# Reading a minibinder's interface with an Hsp90 activator homologue domain

The surface that this binder covers is built from a helix rich in glycine and alanine, proline-bearing loops, and aromatic side chains on neighbouring strands. It belongs to the target, an Activator of Hsp90 ATPase homologue 1/2-like C-terminal domain-containing protein from Pseudomonadota.

Target sequence: MTEARTLVMEREFPHPPDKLWRALTQPHLIAEWLLPNDFVLEDGHRFTLQSPGAPGWSGRIDCAVREIEPGRRLSYSWDTGGEGEAMPRFESVVTLTIEPVAGGTRLRMEQAGFTNAANYGGARYGWGMFLDRLEGVAAGLD

Starting minibinder, 86 residues: MTRLERLIKAKEFLFLIMVNIPEPSKSVYDVMMKIIAEAAEAGVITLEELKDFLQMVQDLSEKDDNTLAFIEFLKKQVKKAKKRNQ

Folding the sequences together gives this model.
């Protein structure tokens, strides 16, 4: 029996918490660091993140907002795959938490639900890329 | 778009595949291998990244034929990258 793993990544950003919160919650900014989307900051709102996809996978990620703590925490489901034999279903929950620190903001990203070690390992690199982009987006905000 | 810029974007696409596809099909593995071979040759995927990918796949408790072929592919890529770093 394979137990689900949670990926945890932490970054400190030299930007105030309100800039990070805007970048995490405004759909046009999310599109810059993560993926094209129709996100709305509303409990239970269902939205889609659209990646380019791959053979046998549409690239569509179905999401639902699970928790909002304004200015501090956002959680949503991240469900994709199951589009035939080529891509098994992958179901997970992403949680993004920010807190003020000296000189900026600490972000903690959690993604719970990995049952595959290669998928978990690959997700570290993918989220590394997303979080690097997030810093760039926040740096460009007024 | 330069060759380097194209390979960097291909690496980003590889990471999106890896985040979202827990058990790649043969055709998905073929895409991954093509990207890895080109990006590793150009140094866009590092030896350390190749070693990490290999370790992650080798740690799987069950492996189908596609996964075993991918492991052999990664072993070859690690050897090639080590020679380039000498």
């Amino acid at each position: 029996m394979t137990e689900a793993r949670t990926l945890v990544m932490e970054r400190e950003f030299p930007h105030p918490p309100d800039k990070l919160w805007r970048a995490l919650t405004q759909p046009h900014l999310i599109a810059e660091w993560l993926l094209p989307n129709d996100f709305v900051l509303e409990d239970g709102h269902r939205f889609t993140l659209q990646s380019p996809g791959a053979p046998g996978w549409s690239g569509r990620i179905d999401c639902a907002v699970r928790e909002i703590e304004p200015g501090r925490r956002l959680s949503y489901s991240w469900d994709t795959g199951g589009e035939g034999e080529a891509m098994p279903r992958f179901e997970s929950v992403v949680t993004l938490t920010i807190e003020p620190v000296a000189g900026g903001t600490r972000l903690r990203m959690e993604q719970a639900g990995f049952t595959n070690a290669a998928n978990y390992g690959g997700a570290r690199y993918g989220w590394g890329m997303f979080l690097d982009r997030l810093e760039g987006v926040a740096a460009g905000l007024d | 778009m330069t060759r380097l810029e194209r390979l960097i974007k291909a690496k980003e696409f590889l990471f999106l595949i890896m985040v979202n596809i827990p058990e790649p099909s043969k055709s998905v593995y073929d895409v991954m291998m093509k990207i890895i071979a080109e990006a590793a040759e150009a140094g866009v995927i590092t030896l350390e990244e190749l070693k990490d990918f290999l370790q992650m796949v080798q740690d799987l408790s069950e492996k189908d034929d596609n996964t075993l072929a991918f492991i052999e592919f990664l072993k070859k890529q690690v050897k090639k990258a080590k020679k380039r770093n000498q």

The binder meets this surface with its first helix, the loop that follows, and parts of its second and third helices. Each variant carries one mutation and is compared with the reference, meaning the best design so far. All structures and binding outcomes here are computer predictions, not measurements.

## 1. F13Y

What happens when F13Y adds a hydroxyl to a ring in the binder's first helix? The mutation is predicted to improve binding greatly. F13 rests against the target's P52, G53 and A54. Tyrosine gives up A54 but keeps the others and forms a hydrogen bond to the backbone of G53, which probably accounts for the gain. This variant becomes the reference.

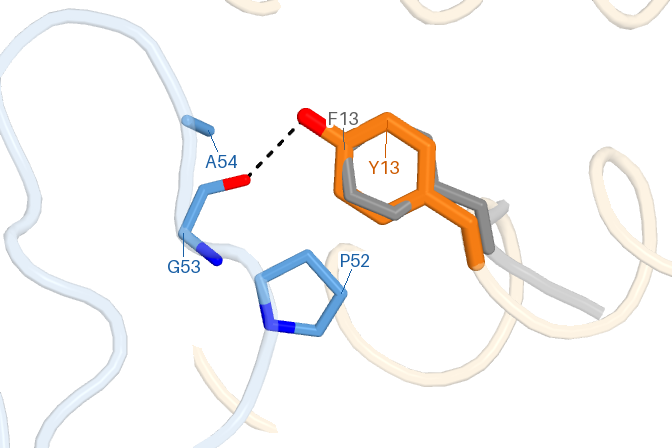
F13Y beside target P52, G53 and A54, with the old side chain in gray, the new one in orange and target residues in blue. In every panel, a dashed line is a polar contact in that particular model; the discussion ignores those that don't recur across predictions.

## 2. I21M

How does I21M fare in the loop after the first helix? This variant is expected to be a much weaker binder, so I21 stays. Both side chains lie against the target's W57 and M87, and the contacts alone do not explain the loss. The stiffer, branched isoleucine may hold the loop in shape better than flexible methionine.

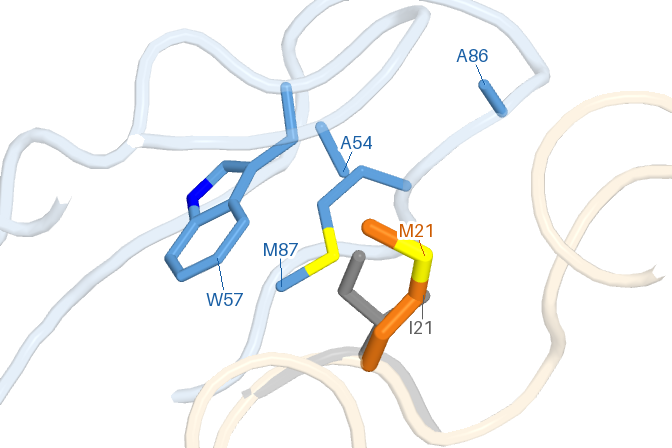
I21M with target A54, W57, A86 and M87.

## 3. F15I

What if F15I trades a ring in the first helix for a smaller, branched side chain? Binding is predicted to improve, and the mutation joins F13Y in the reference. F15 touches the target's Y125, G126 and M129, whereas I15 keeps only Y125. Reduced contact is no obvious reason for a gain, though a compact side chain may sit more comfortably against the target helix.

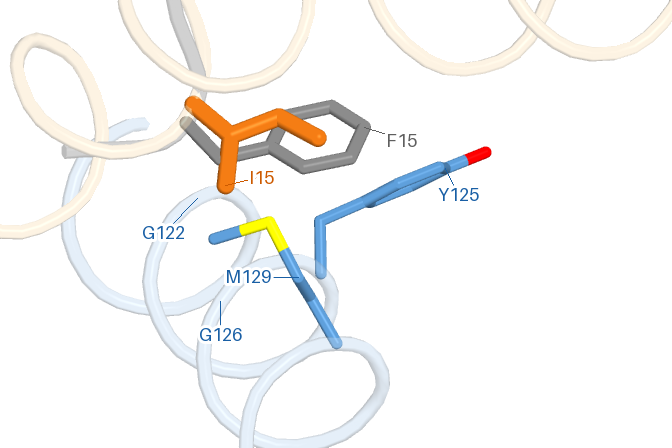
F15I alongside target G122, Y125, G126 and M129.

## 4. E23S

Does it matter if E23S shortens and neutralizes a loop side chain? It is predicted to impair binding severely, and E23 is retained. Glutamate lies against the target's P88, while serine only grazes A86, P88 and N116. The carbon stem of glutamate probably supplies packing that serine is too short to offer, although charge could also contribute.

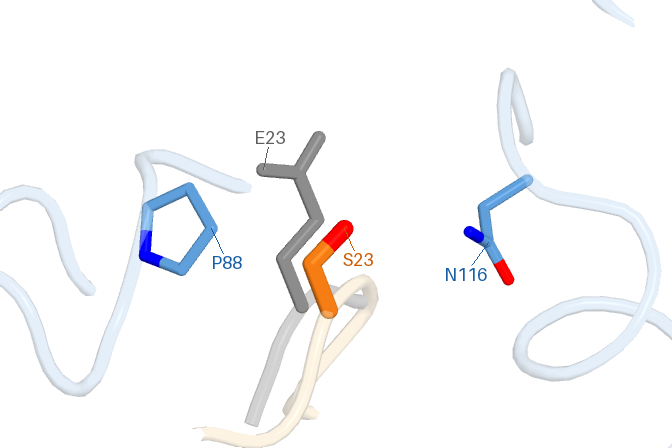
E23S near target P88 and N116.

## 5. M56L

What does M56L, a swap between hydrophobic residues, do in the third helix? A weaker binder is expected, so the reference keeps M56. Methionine reaches the target's A118 and G121, but leucine meets only G121. Elsewhere, binder I15 shifts from target Y125 to M129, and binder L60 picks up A117. Methionine's longer reach may suit a surface made of such small residues.

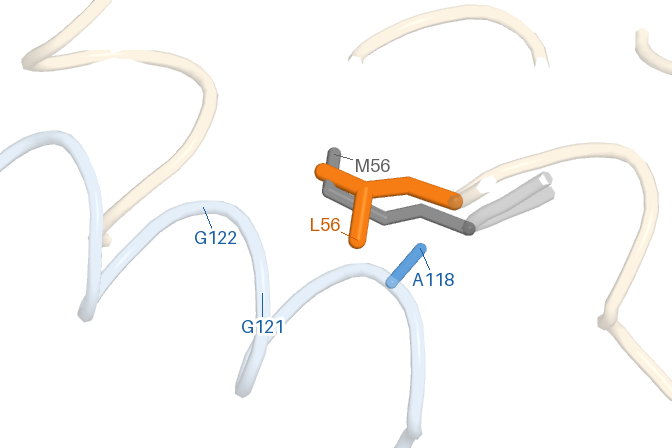
M56L facing target A118, G121 and G122.

## 6. E12R

What follows when E12R reverses a charge in the first helix? The mutation is predicted to impair binding sharply and is left behind. E12 leans on the target's M129 and forms a salt bridge with R133. Arginine finds a hydrogen bond to the backbone of target L34, but brings its positive charge close to R133. Other contacts shift too, yet the turn from attraction to repulsion is the likeliest cause.

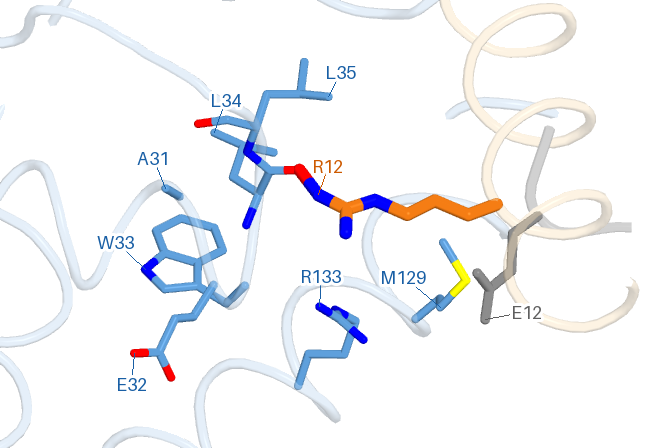
E12R among target residues including L34, L35, M129 and R133.

## 7. E49L

How does the third helix respond when E49L makes a charged position hydrophobic? The variant is expected to be a weaker binder, and E49 remains. Either side chain touches the target's Y125, but with leucine present, binder F53 loses its own contact with that ring. The cost may therefore come from disturbing a neighbour, or from placing a nonpolar group where a polar one fits better.

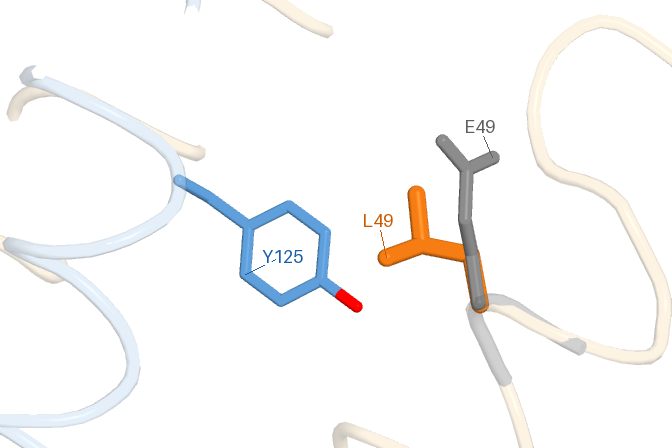
E49L next to target Y125.

## 8. E12Q

What about E12Q, which keeps glutamate's shape without its charge? A far weaker binder is expected, so the reference is unchanged. Glutamine still touches the target's R133, but the salt bridge and the M129 contact are gone. Among other shifts, binder P22 loses target F90 and its backbone hydrogen bond to N116. Together with E12R, this suggests that the negative charge itself matters.

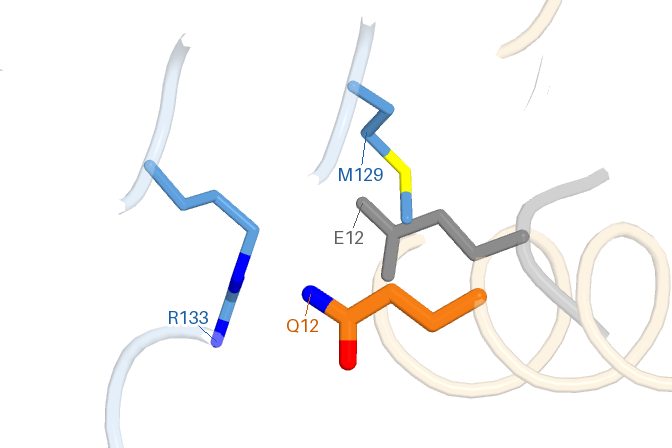
E12Q with target M129 and R133.

## 9. Y13R

Where does Y13R lead, with a long cationic side chain in place of the ring? It is predicted to impair binding, and Y13 stays. Arginine preserves the contact with target P52 and the hydrogen bond to the G53 backbone, but no longer packs against G53. Binder M18 also loses its backbone hydrogen bond to target N119. Position 13 appears to benefit from having a flat ring and a hydrogen bond donor together.

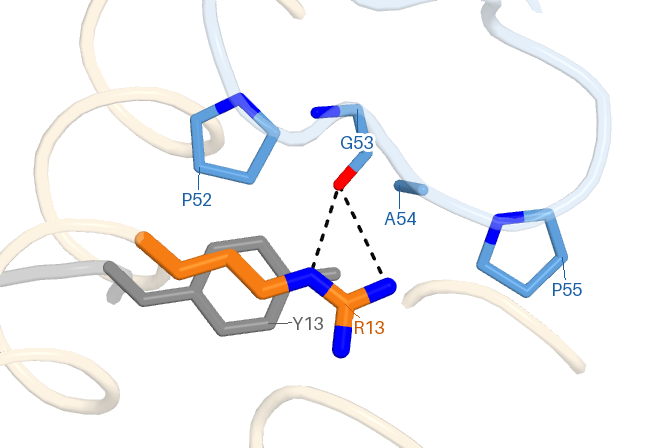
Y13R beside target P52, G53, A54 and P55.

## 10. D59T

What is the effect of D59T in the third helix? This variant is expected to be a weaker binder and is set aside. Aspartate and threonine both merely brush the target's A117. Elsewhere, binder I15 gains target M129 and binder P22 gains P88, so the contacts offer no clear explanation for the decline.

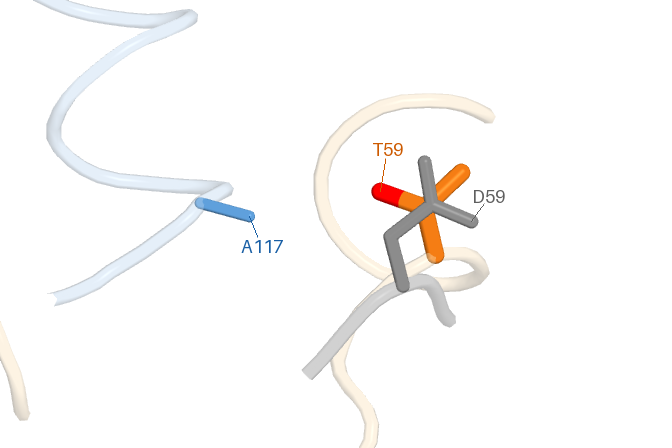
D59T near target A117.

## 11. S27Q

Does lengthening a polar side chain in the second helix, through S27Q, make a difference? Predicted binding is about the same, and the reference keeps S27. Both residues rest on the target's P55, and the longer one finds no new partner. Binder I15 gains target M129 while binder L16 loses P52, with no evident net effect.

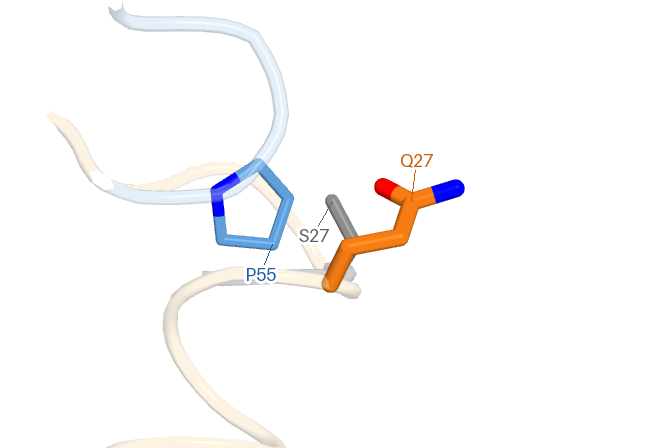
S27Q against target P55.

## 12. S27A

And if S27A removes the hydroxyl at that position? The variant is expected to bind about as well as the reference, which stands. Alanine maintains the contact with target P55. Since serine, glutamine and alanine fare alike, this contact seems to need no particular polar group.

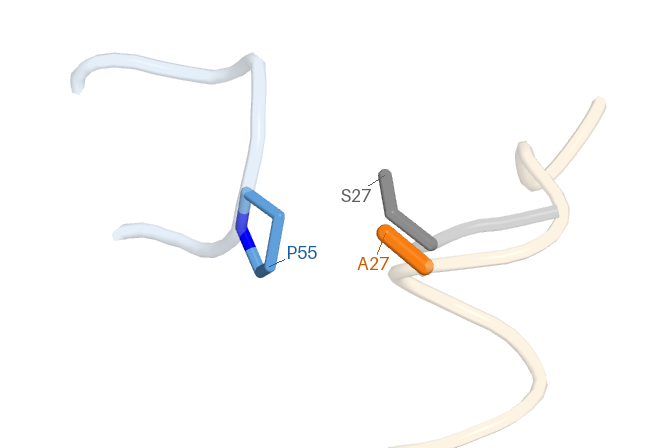
S27A against target P55.

## 13. M18H

How does M18H fare, bringing a polar ring into the first helix? It is predicted to impair binding greatly, so M18 is kept. Methionine lies over the target's G122, and its backbone forms a hydrogen bond to N119. The histidine variant cannot be placed reliably on the target, leaving its contacts unknown. A rigid, polar ring may fit poorly where the binder comes so close to a glycine.

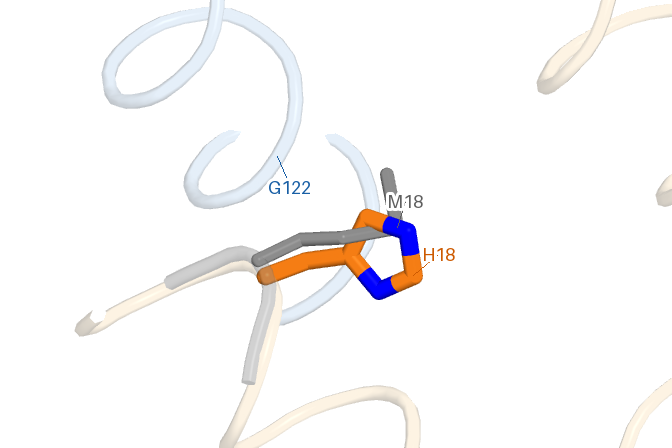
M18H with target G122.

## 14. V19M

What happens one position along, where V19M lengthens a hydrophobic side chain? A stronger binder is expected, and this variant becomes the reference. Valine packs against the target's A123. Methionine keeps that contact and the backbone hydrogen bond to N119 while also reaching W78, G122 and F130, so it probably fills hydrophobic space that valine leaves open. In addition, binder D52 gains a salt bridge with target R124, and binder L60 meets A117.

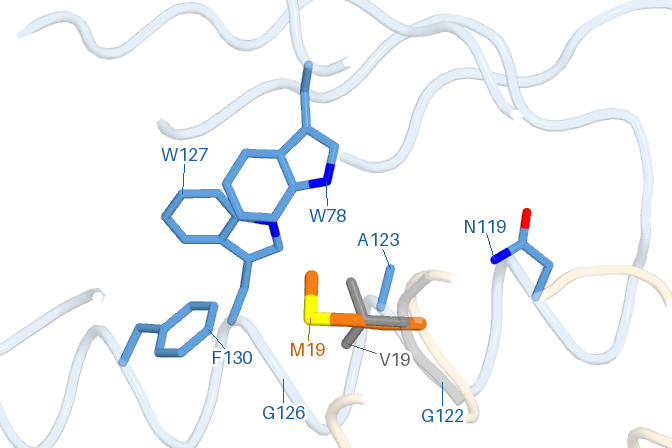
V19M among target residues including W78, N119, G122, A123 and F130.

## 15. D59E

What comes of D59E, which extends the side chain and keeps its charge? Predicted binding hardly changes, so D59 remains. Like aspartate, glutamate only skims the target's A117, and some packing shifts elsewhere. Set beside D59T, this hints that a negative charge helps here, or that threonine's branching suits the helix poorly.

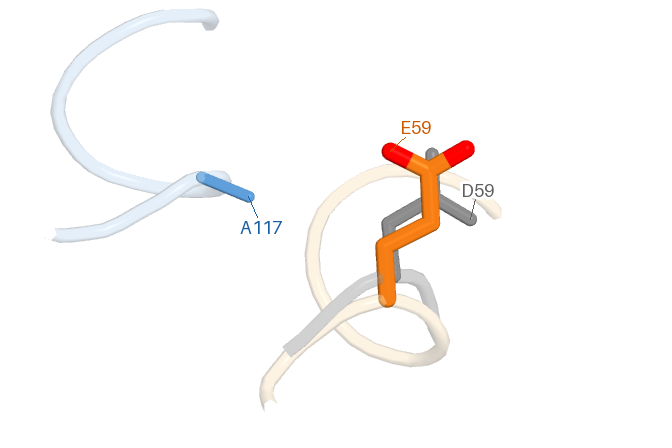
D59E near target A117.

## 16. E49Q

How does E49Q turn out, with an amide replacing an acid in the third helix? The variant is expected to be about as strong a binder as the reference, and it is not carried forward. Glutamine lies against the target's Y125 as glutamate does. Given the predicted loss with leucine, a long polar side chain seems to count for more here than charge.

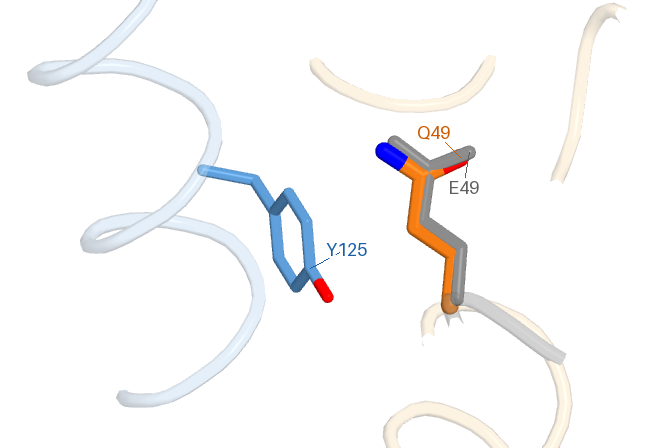
E49Q next to target Y125.

## What this target wants from a binder

The best design overall carries F13Y, F15I and V19M. It is expected to be a much stronger binder than the starting design, and its interface is modelled with confidence.

Final sequence: MTRLERLIKAKEYLILIMMNIPEPSKSVYDVMMKIIAEAAEAGVITLEELKDFLQMVQDLSEKDDNTLAFIEFLKKQVKKAKKRNQ

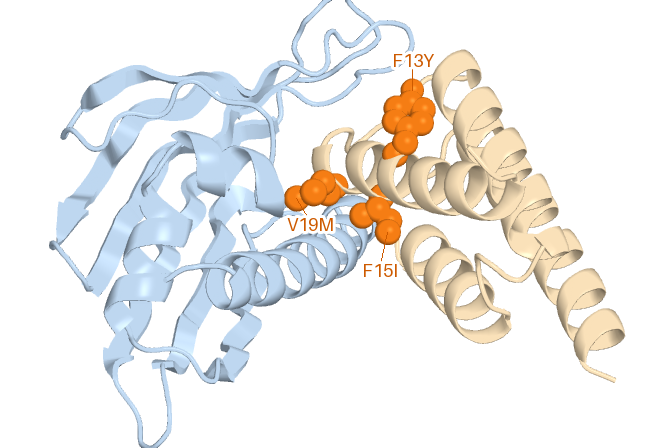
The final complex, with the target in pale blue, the binder in pale orange and the side chains changed by F13Y, F15I and V19M as orange spheres.

The predictions favor an interface centred on the binder's first helix. They call for a negative charge at position 12 to pair with target R133, and for tyrosine at 13 to cover P52 and G53 while bonding to the G53 backbone. Hydrophobic size needs to match the site, with compact isoleucine at 15 beside target Y125, methionine at 18 over G122, and methionine at 19 reaching W78 and F130. Binder L16, N20 and P22 also sit in the modelled interface, although no variant tests them.

Beyond that helix, the predictions favor isoleucine at 21 against target W57 and M87, glutamate at 23 against P88, and methionine at 56 over G121. There is more freedom at binder position 27, while 49 accepts glutamate or glutamine and 59 accepts either acid.

Above all, the predictions argue against neutralizing or reversing the charge at 12, and against histidine at 18, methionine at 21 or serine at 23. Arginine at 13, leucine at 49 or 56, and threonine at 59 carry smaller but clear predicted costs.